# Nanobody variants against SlmA

The surface this nanobody covers on its target, the nucleoid occlusion factor SlmA, is mostly helical. It mixes acidic and basic side chains with hydrophobic ones, and includes a loop near the N terminus. All structures here are generated by modelling, and all binding effects are predicted from them rather than measured.

Target sequence: MTTLAHPDSAQEGASEESAPTTRCRILAVAERSFREIGYQKTTVADIAKTLKMSPANVYRFFDSKKAINEAVVERVTGEVEALIARIADAAGLTAEARLRQAIETLHRDTVERWAGYPRIHEMIEAAMGESWEVCRHHVDRIGAVFERIVRDGVRAGEFAAEDPAVAARCVQAAILRHTHPLMVSQLRQLPEPTLDQIIAFVLRGLRPGHPAAG

Starting nanobody: QLQLQESGPGLVKPSETLSLTCTVSGGSVSIFTYYWGWIRQPPGKGLEWIGDIIHIGITKYNPSLENRVTISVDTSKNQFSLKLSSVTAADTAVYYCARLVKNRFGEMRIDVRGQGTLVTVSS

Folding the sequences together gives this model.
């Protein structure tokens, strides 16, 4: 289920010999500019100038600033998806431990990647308005990872859930304030429930012996 | 600003254990969206991924080496380390520590790399 099911996870030519492609260089400069200056003020011409290339050359790779932002979001969300999947597949952990660690890691990623940058909301809002499919697929993929953990827990006798897919969606809903880039800033103003309190609530709802309502 | 620096012996005898430490500065090994890894380049050959570790201690190793490799992290020292046991001349290489990222398809990319340290396995 991880992206490492094939023996290609450290292909020799992919990491060192492939100097950053022009596409990768464009995305790196764009992400930095969106983070530091803001999505609204950043132009394709600005990105091209930083890379010492023509705007026409950037347009060979991306049709618009929207397309660049979409690709940045796809890369960043794909990275966290891979990390959460690796935790979900950890053979040495119980399903409960995997679920806790996945939730905690997703929260920390959101805080460290998104919460410390005053203009980052412009990039996220643009993605939600202009590239909805990327955002929806990310939510679905994270949900699928949580569902896999729940199914493993049911199989192992750790969890009881009549519908693991619904249970996974309940987990996602319960943690939303702690894992959504636009909502984590509200935690200072609304300190409860804490993430630990949410995790405890979720795990209590998954344990055997509770009514199937939850 | 993030910098990685390899340290350890440059000469190791056959059958002994190669031991390297990567010291991280300008950032924390506890930053968890990254993989902290070791890669090597034998003379005249391409890069080979040895393995990596994530913030909660979960490791993954190159299957060809997994019986001989241990990677660990020491968050209090902001370091991570490599031990490769039972070395032979085939293990002579430039060893790099690296901060790695992976996409959802498992394709790995070097985000930050150390300068590398040559380790020679010789009698």
């Amino acid at each position: 289920m991880t992206t490492l099911a094939h023996p290609d996870s450290a292909q020799e030519g992919a990491s060192e010999e492939s100097a950053p492609t022009t596409r990768c260089r464009i995305l790196a400069v764009a992400e930095r500019s969106f983070r530091e200056i803001g999505y609204q003020k950043t132009t394709v011409a600005d990105i091209a100038k930083t890379l010492k290339m023509s705007p026409a050359n950037v347009y060979r790779f991306f049709d618009s600033k929207k397309a660049i932002n979409e690709a940045v979001v796809e890369r960043v969300t794909g990275e966290v998806e891979a990390l959460i999947a690796r935790i979900a597949d950890a053979a040495g952990l119980t399903a409960e431990a995997r679920l806790r660690q996945a939730i905690e890691t997703l929260h920390r990623d959101t805080v460290e990647r998104w919460a410390g940058y005053p203009r980052i909301h412009e990039m996220i809002e643009a993605a939600m308005g202009e590239s909805w499919e990327v955002c929806r697929h990310h939510v679905d993929r994270i949900g699928a990872v949580f569902e896999r953990i729940v199914r493993d827990g049911v199989r192992a006798g750790e969890f009881a859930a009549e519908d693991p897919a619904v249970a996974a969606r309940c987990v996602q809903a319960a943690i939303l304030r702690h894992t959504h880039p636009l909502m984590v800033s509200q935690l200072r103003q609304l300190p409860e429930p804490t993430l630990d309190q949410i995790i405890a609530f979720v795990l209590r709802g998954l344990r055997p012996g509770h009514p199937a309502a939850g | 600003q993030l910098q990685l620096q390899e340290s350890g012996p440059g000469l190791v005898k056959p059958s002994e254990t190669l031991s390297l430490t990567c010291t991280v500065s300008g950032g924390s090994v506890s930053i968890f969206t990254y993989y902290w890894g070791w890669i090597r380049q034998p003379p005249g050959k391409g890069l080979e991924w040895i393995g990596d570790i994530i913030h909660i201690g979960i490791t993954k190793y190159n299957p060809s080496l997994e019986n001989r490799v241990t990677i660990s992290v020491d968050t209090s020292k902001n370091q991570f380390s490599l031990k490769l046991s039972s070395v032979t001349a085939a293990d002579t290489a430039v060893y790099y520590c690296a901060r790695l990222v992976k996409n959802r398809f498992g394709e790995m990319r070097i985000d930050v790399r150390g300068q590398g340290t040559l380790v020679t396995v010789s009698s």

Numbering runs sequentially along each chain, without an antibody scheme. Each round mutates the baseline, the best design so far.

## Round 1

Q: Do T33R and T59P together compromise predicted binding relative to the starting design?

A: No, they are a large predicted improvement, and both enter the baseline. In CDR1, Thr33 rests against target Asp109, whereas Arg33 forms a salt bridge with it and lies against target Arg113 despite their like charges. In CDR2, residue 59 only grazes target Arg86 before and after. Elsewhere, binder Arg109 loses its salt bridge to target Glu79. Arg33 seems the likelier contributor, but this round does not separate the mutations.

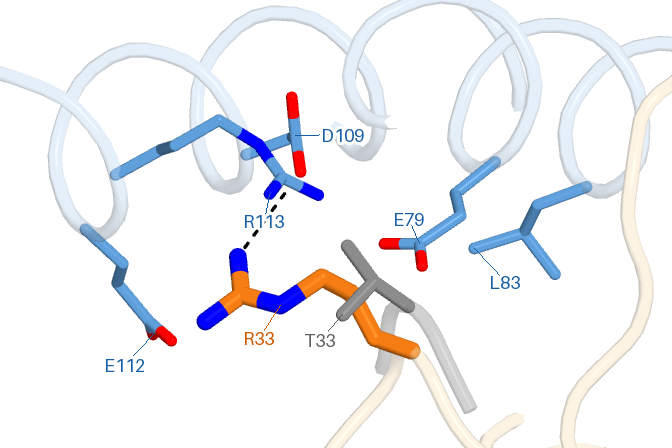
T33R near target Asp109 and Arg113, with the old side chain gray, the new one orange and target residues blue. Dashes in these pictures mark polar contacts in a single prediction; only those that persist from model to model count as bonds in the text.

## Round 2

Q: How does predicted affinity change with M108R?

A: Predicted affinity falls sharply. Met108 in CDR3 makes a backbone hydrogen bond with target Leu4 and leans on target His6. The variant has no reliable pose, so a poor fit of charged arginine against this loop is only an inference.

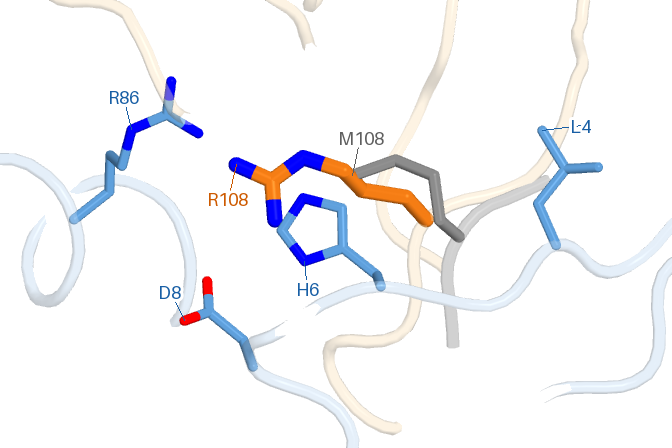
M108R laid onto the baseline pose, near target Leu4 and His6.

## Round 3

Q: I only have budget for variants expected to bind better. Does I54E with Y61F qualify?

A: It doesn't; predicted binding drops steeply. In CDR2, Ile54 sits against target Leu83 and Arg86, while Tyr61 has no lasting contact. The variant cannot be placed with confidence. A charge beside leucine is plausibly costly, though Y61F may contribute.

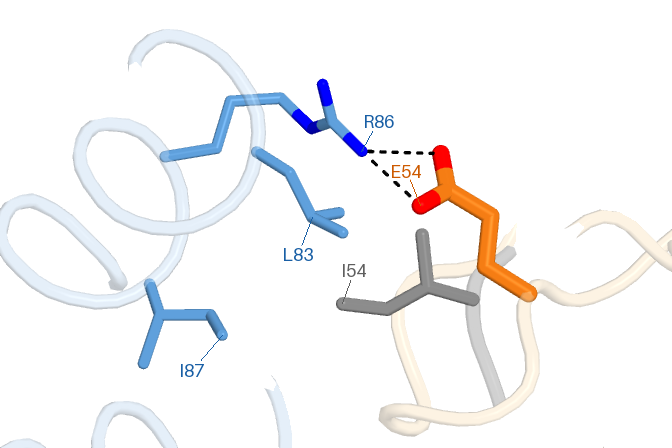
I54E beside target Leu83, Arg86 and Ile87.

## Round 4

Q: Does R104N compromise predicted binding relative to the baseline?

A: Yes, modelled binding is weaker. Arg104 in CDR3 hydrogen-bonds to target Thr77 and the Glu74 backbone, and forms a salt bridge with target Glu81. Asn104 instead rests on target Arg75 in a shifted pose. The shorter, neutral side chain probably cannot sustain that polar network.

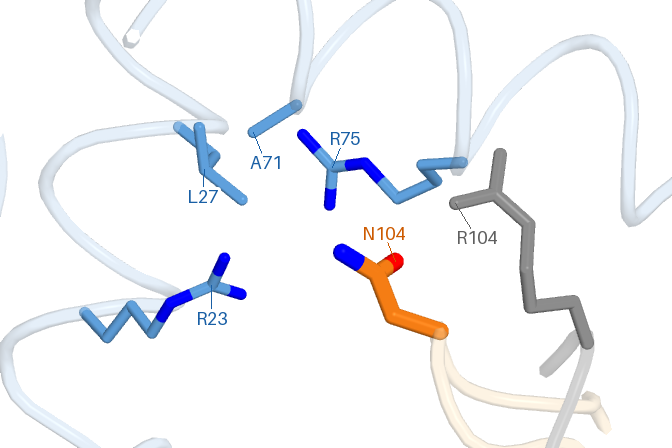
R104N near target Ala71 and Arg75, with the old binder laid onto the new pose.

## Round 5

Q: What happens to predicted affinity with R33Y?

A: It falls a long way. Binder Tyr33 still touches target Arg113 but lacks arginine's salt bridge to target Asp109. This single mutation shows that Arg33 matters, perhaps because a flexible, positive side chain suits the nearby acidic residues.

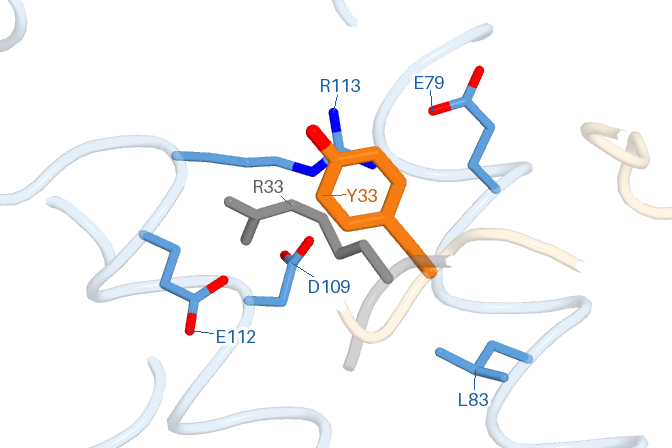
R33Y among target Asp109, Glu112 and Arg113.

## Round 6

Q: If I can only afford predicted improvements, does H55P qualify?

A: It doesn't; predicted binding is about flat. His55 in CDR2 brushes target Leu83, Thr105 and Arg108, while proline holds no steady contact. Binder Arg104 gains a salt bridge to target Glu74 as binder Arg33 loses its bridge to target Asp109, changes that may offset each other.

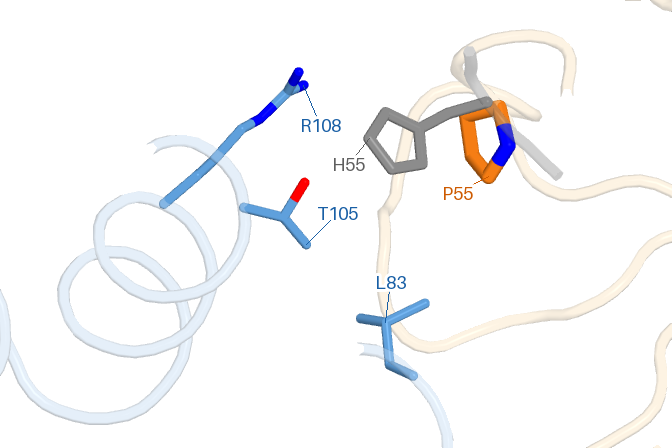
H55P near target Leu83, Thr105 and Arg108.

## Round 7

Q: Does D52G compromise modelled binding?

A: Yes, the predicted loss is severe. Asp52 in CDR2 hydrogen-bonds to target His6 and forms a salt bridge with target Arg86. Glycine yields no dependable pose, plausibly because it removes the carboxylate linking these parts of the target.

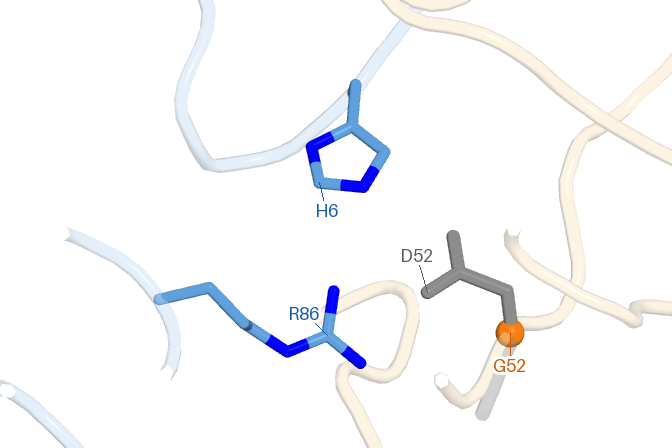
D52G laid onto the baseline pose, beside target His6 and Arg86.

## Round 8

Q: How does I110Q affect predicted affinity?

A: Predicted affinity holds roughly steady. Ile110 in CDR3 lies against target Thr2 and Leu4, pairing backbones with Thr2. Gln110 only skims target Ser15 in a shifted pose, so those contacts appear dispensable.

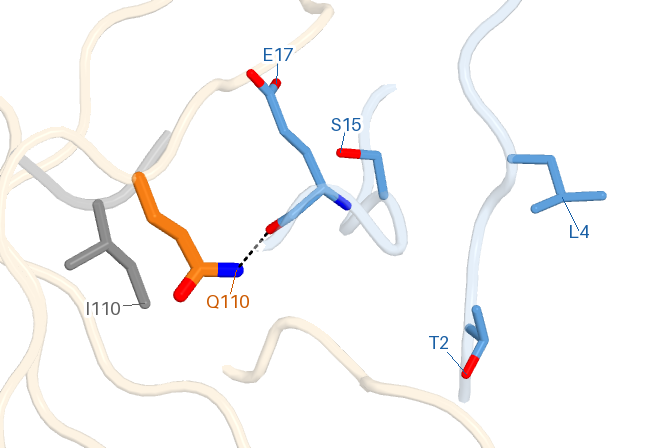
I110Q with target Thr2, Leu4 and Ser15.

## Round 9

Q: My budget covers only predicted gains. Does F32M qualify?

A: It doesn't; computed binding is about level. Phe32 in CDR1 contacts target Leu83, Thr105, Arg108, Asp109 and Glu112. The pose shifts and methionine keeps all but Glu112, suggesting that an aromatic ring is unnecessary.

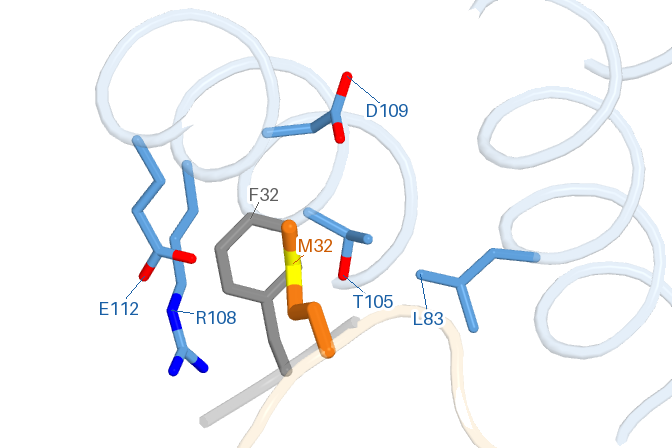
F32M among target Leu83, Thr105, Arg108, Asp109 and Glu112.

## Round 10

Q: Do I56T and R104K together compromise predicted binding?

A: No, they roughly match the baseline in the prediction, but in a different pose. Binder residue 56 leaves target Ile87 and Gln101 for His107 and Leu190, hydrogen-bonding to the histidine. Binder Lys104 loses arginine's polar network and merely grazes target Arg32. The tie therefore says little about either mutation at the original site.

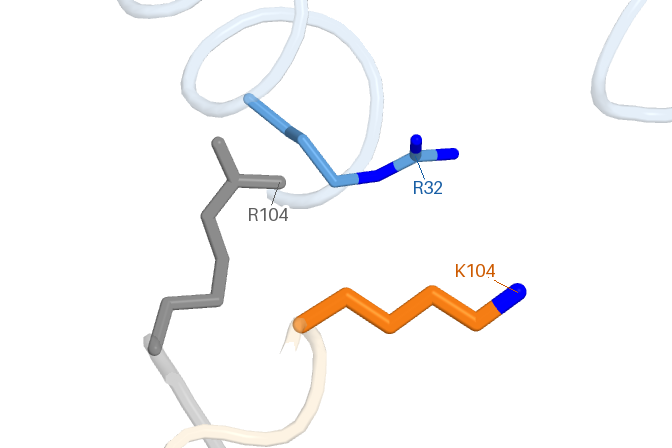
R104K near target Arg32, with the old binder laid onto the new pose.

## Round 11

Q: What does P59A do to predicted affinity?

A: It stays about the same. Binder Ala59, like proline, has only glancing contact with target Arg86. This supports Arg33 as the main source of the gain in round 1.

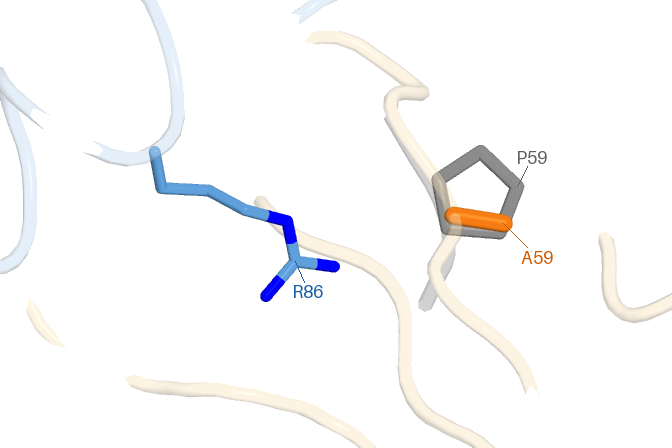
P59A beside target Arg86.

## Round 12

Q: Does G106Q with E107T earn a place in a budget reserved for predicted improvements?

A: It doesn't; expected binding is essentially flat. In CDR3, residue 106 trades faint contact with target His6 and Ser9 for faint contact with target Ala82 and Ala85. Binder Thr107 sits more firmly on target Thr3 than glutamate does, without evident benefit.

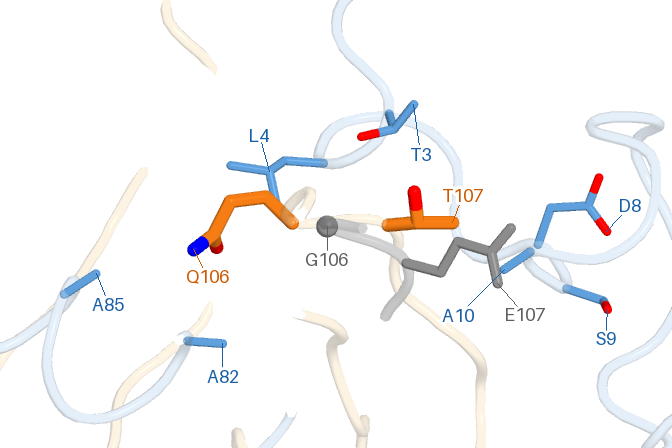
G106Q and E107T with target Thr3, Ser9, Ala82 and Ala85.

## Round 13

Q: Does F32L compromise predicted binding relative to the baseline?

A: No, it is a predicted improvement and joins the baseline. Binder Leu32 gives up target Leu83, keeps Thr105, Arg108, Asp109 and Glu112, and adds a backbone hydrogen bond to Glu112. As the pose shifts, binder Lys102 gains a hydrogen bond to target His6, and binder Ile58 settles against target Arg86. Compact leucine may seat the loop better. Binder Arg33 loses its salt bridge, so that bond alone seems not to explain arginine's value.

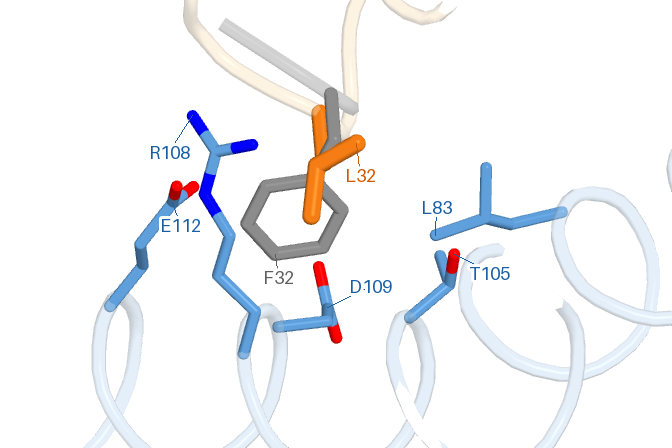
F32L among target Thr105, Arg108, Asp109 and Glu112.

## Round 14

Q: How does predicted affinity respond to H55S?

A: Predicted affinity rises, and the mutation is carried forward. Binder His55 only brushes target Arg108, and serine has no persistent contact. Binder Ile56 loses touch with target Gln101, and binder Lys102 loses its hydrogen bond to target His6. The contacts do not explain the gain.

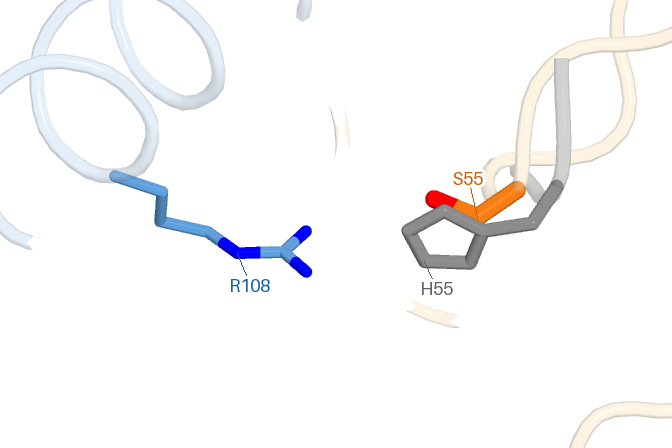
H55S beside target Arg108.

## Round 15

Q: I can fund only predicted gains. Does P59A qualify on this baseline?

A: It doesn't; modelled binding hardly moves. Either side chain just skims target Arg86. The pose shifts and binder Lys102 meets target Ala82, with no clear advantage.

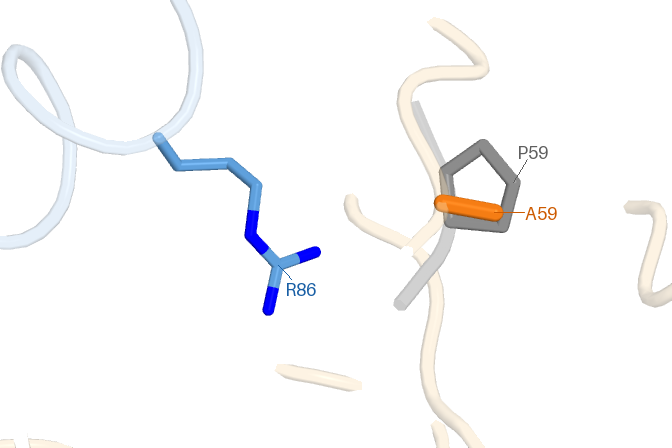
P59A near target Arg86.

## Round 16

Q: Do I31H and I54D together compromise predicted binding?

A: Yes, computed binding is far weaker, and no trustworthy pose emerges. Binder Ile31 scarcely reaches target Glu112, whereas binder Ile54 rests on target Leu83. As in round 3, an acid at this hydrophobic contact is the likely cause, but its effect is not isolated.

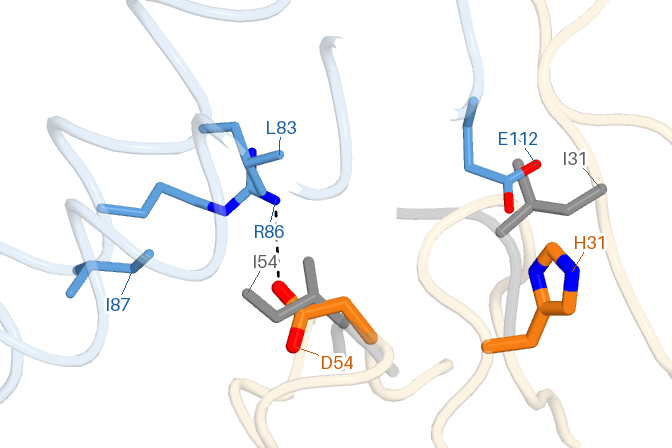
I54D and I31H with target Leu83, Arg86, Ile87 and Glu112.

## Round 17

Q: What change in predicted affinity follows from I54W?

A: Predicted affinity falls sharply. Binder Ile54 fits against target Leu83, while the tryptophan variant has no convincing pose. Tryptophan is also hydrophobic, so size and shape probably matter here too.

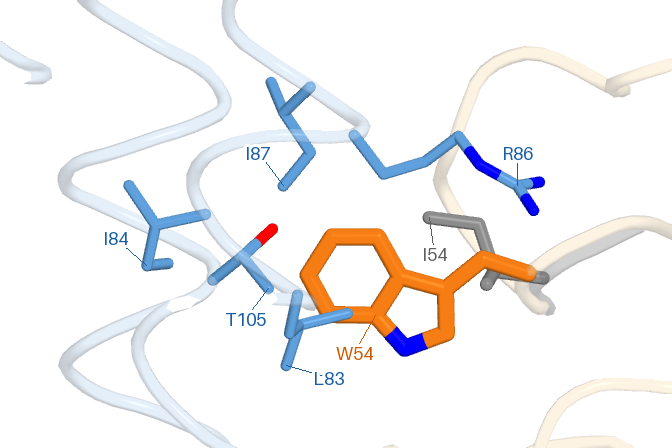
I54W laid onto the baseline pose, near target Leu83, Arg86 and Ile87.

## The best design and what SlmA wants

The round 14 design, carrying F32L, T33R, H55S and T59P, ranks best. Its predicted binding is far better than the start's, and its interface is modelled with confidence.

Final nanobody: QLQLQESGPGLVKPSETLSLTCTVSGGSVSILRYYWGWIRQPPGKGLEWIGDIISIGIPKYNPSLENRVTISVDTSKNQFSLKLSSVTAADTAVYYCARLVKNRFGEMRIDVRGQGTLVTVSS

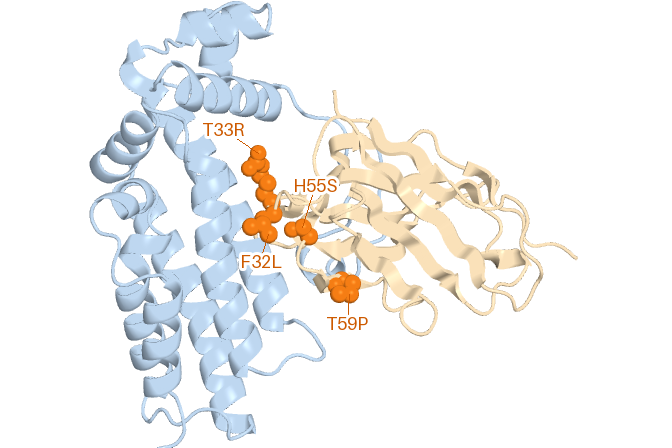
The final complex, with the target pale blue, the binder pale orange and side chains that differ from the start as orange spheres.

In CDR1, the predictions favor leucine at 32 and arginine at 33, facing the target helix from Thr105 to Arg113. In CDR2, they favor acidic Asp52 paired with target Arg86, a medium aliphatic side chain at 54 against target Leu83, and serine at 55. Binder Ile56 and Ile58 extend the hydrophobic contact onto target Ile87. In CDR3, they favor Arg104 reaching target Glu74, Thr77 and Glu81, and Met108 against target His6.

Binder positions 59, 106, 107 and 110 tolerate the substitutions tried. The predictions argue against tyrosine at 33, glycine at 52, tryptophan at 54, asparagine at 104 and arginine at 108, and probably against an acid at 54.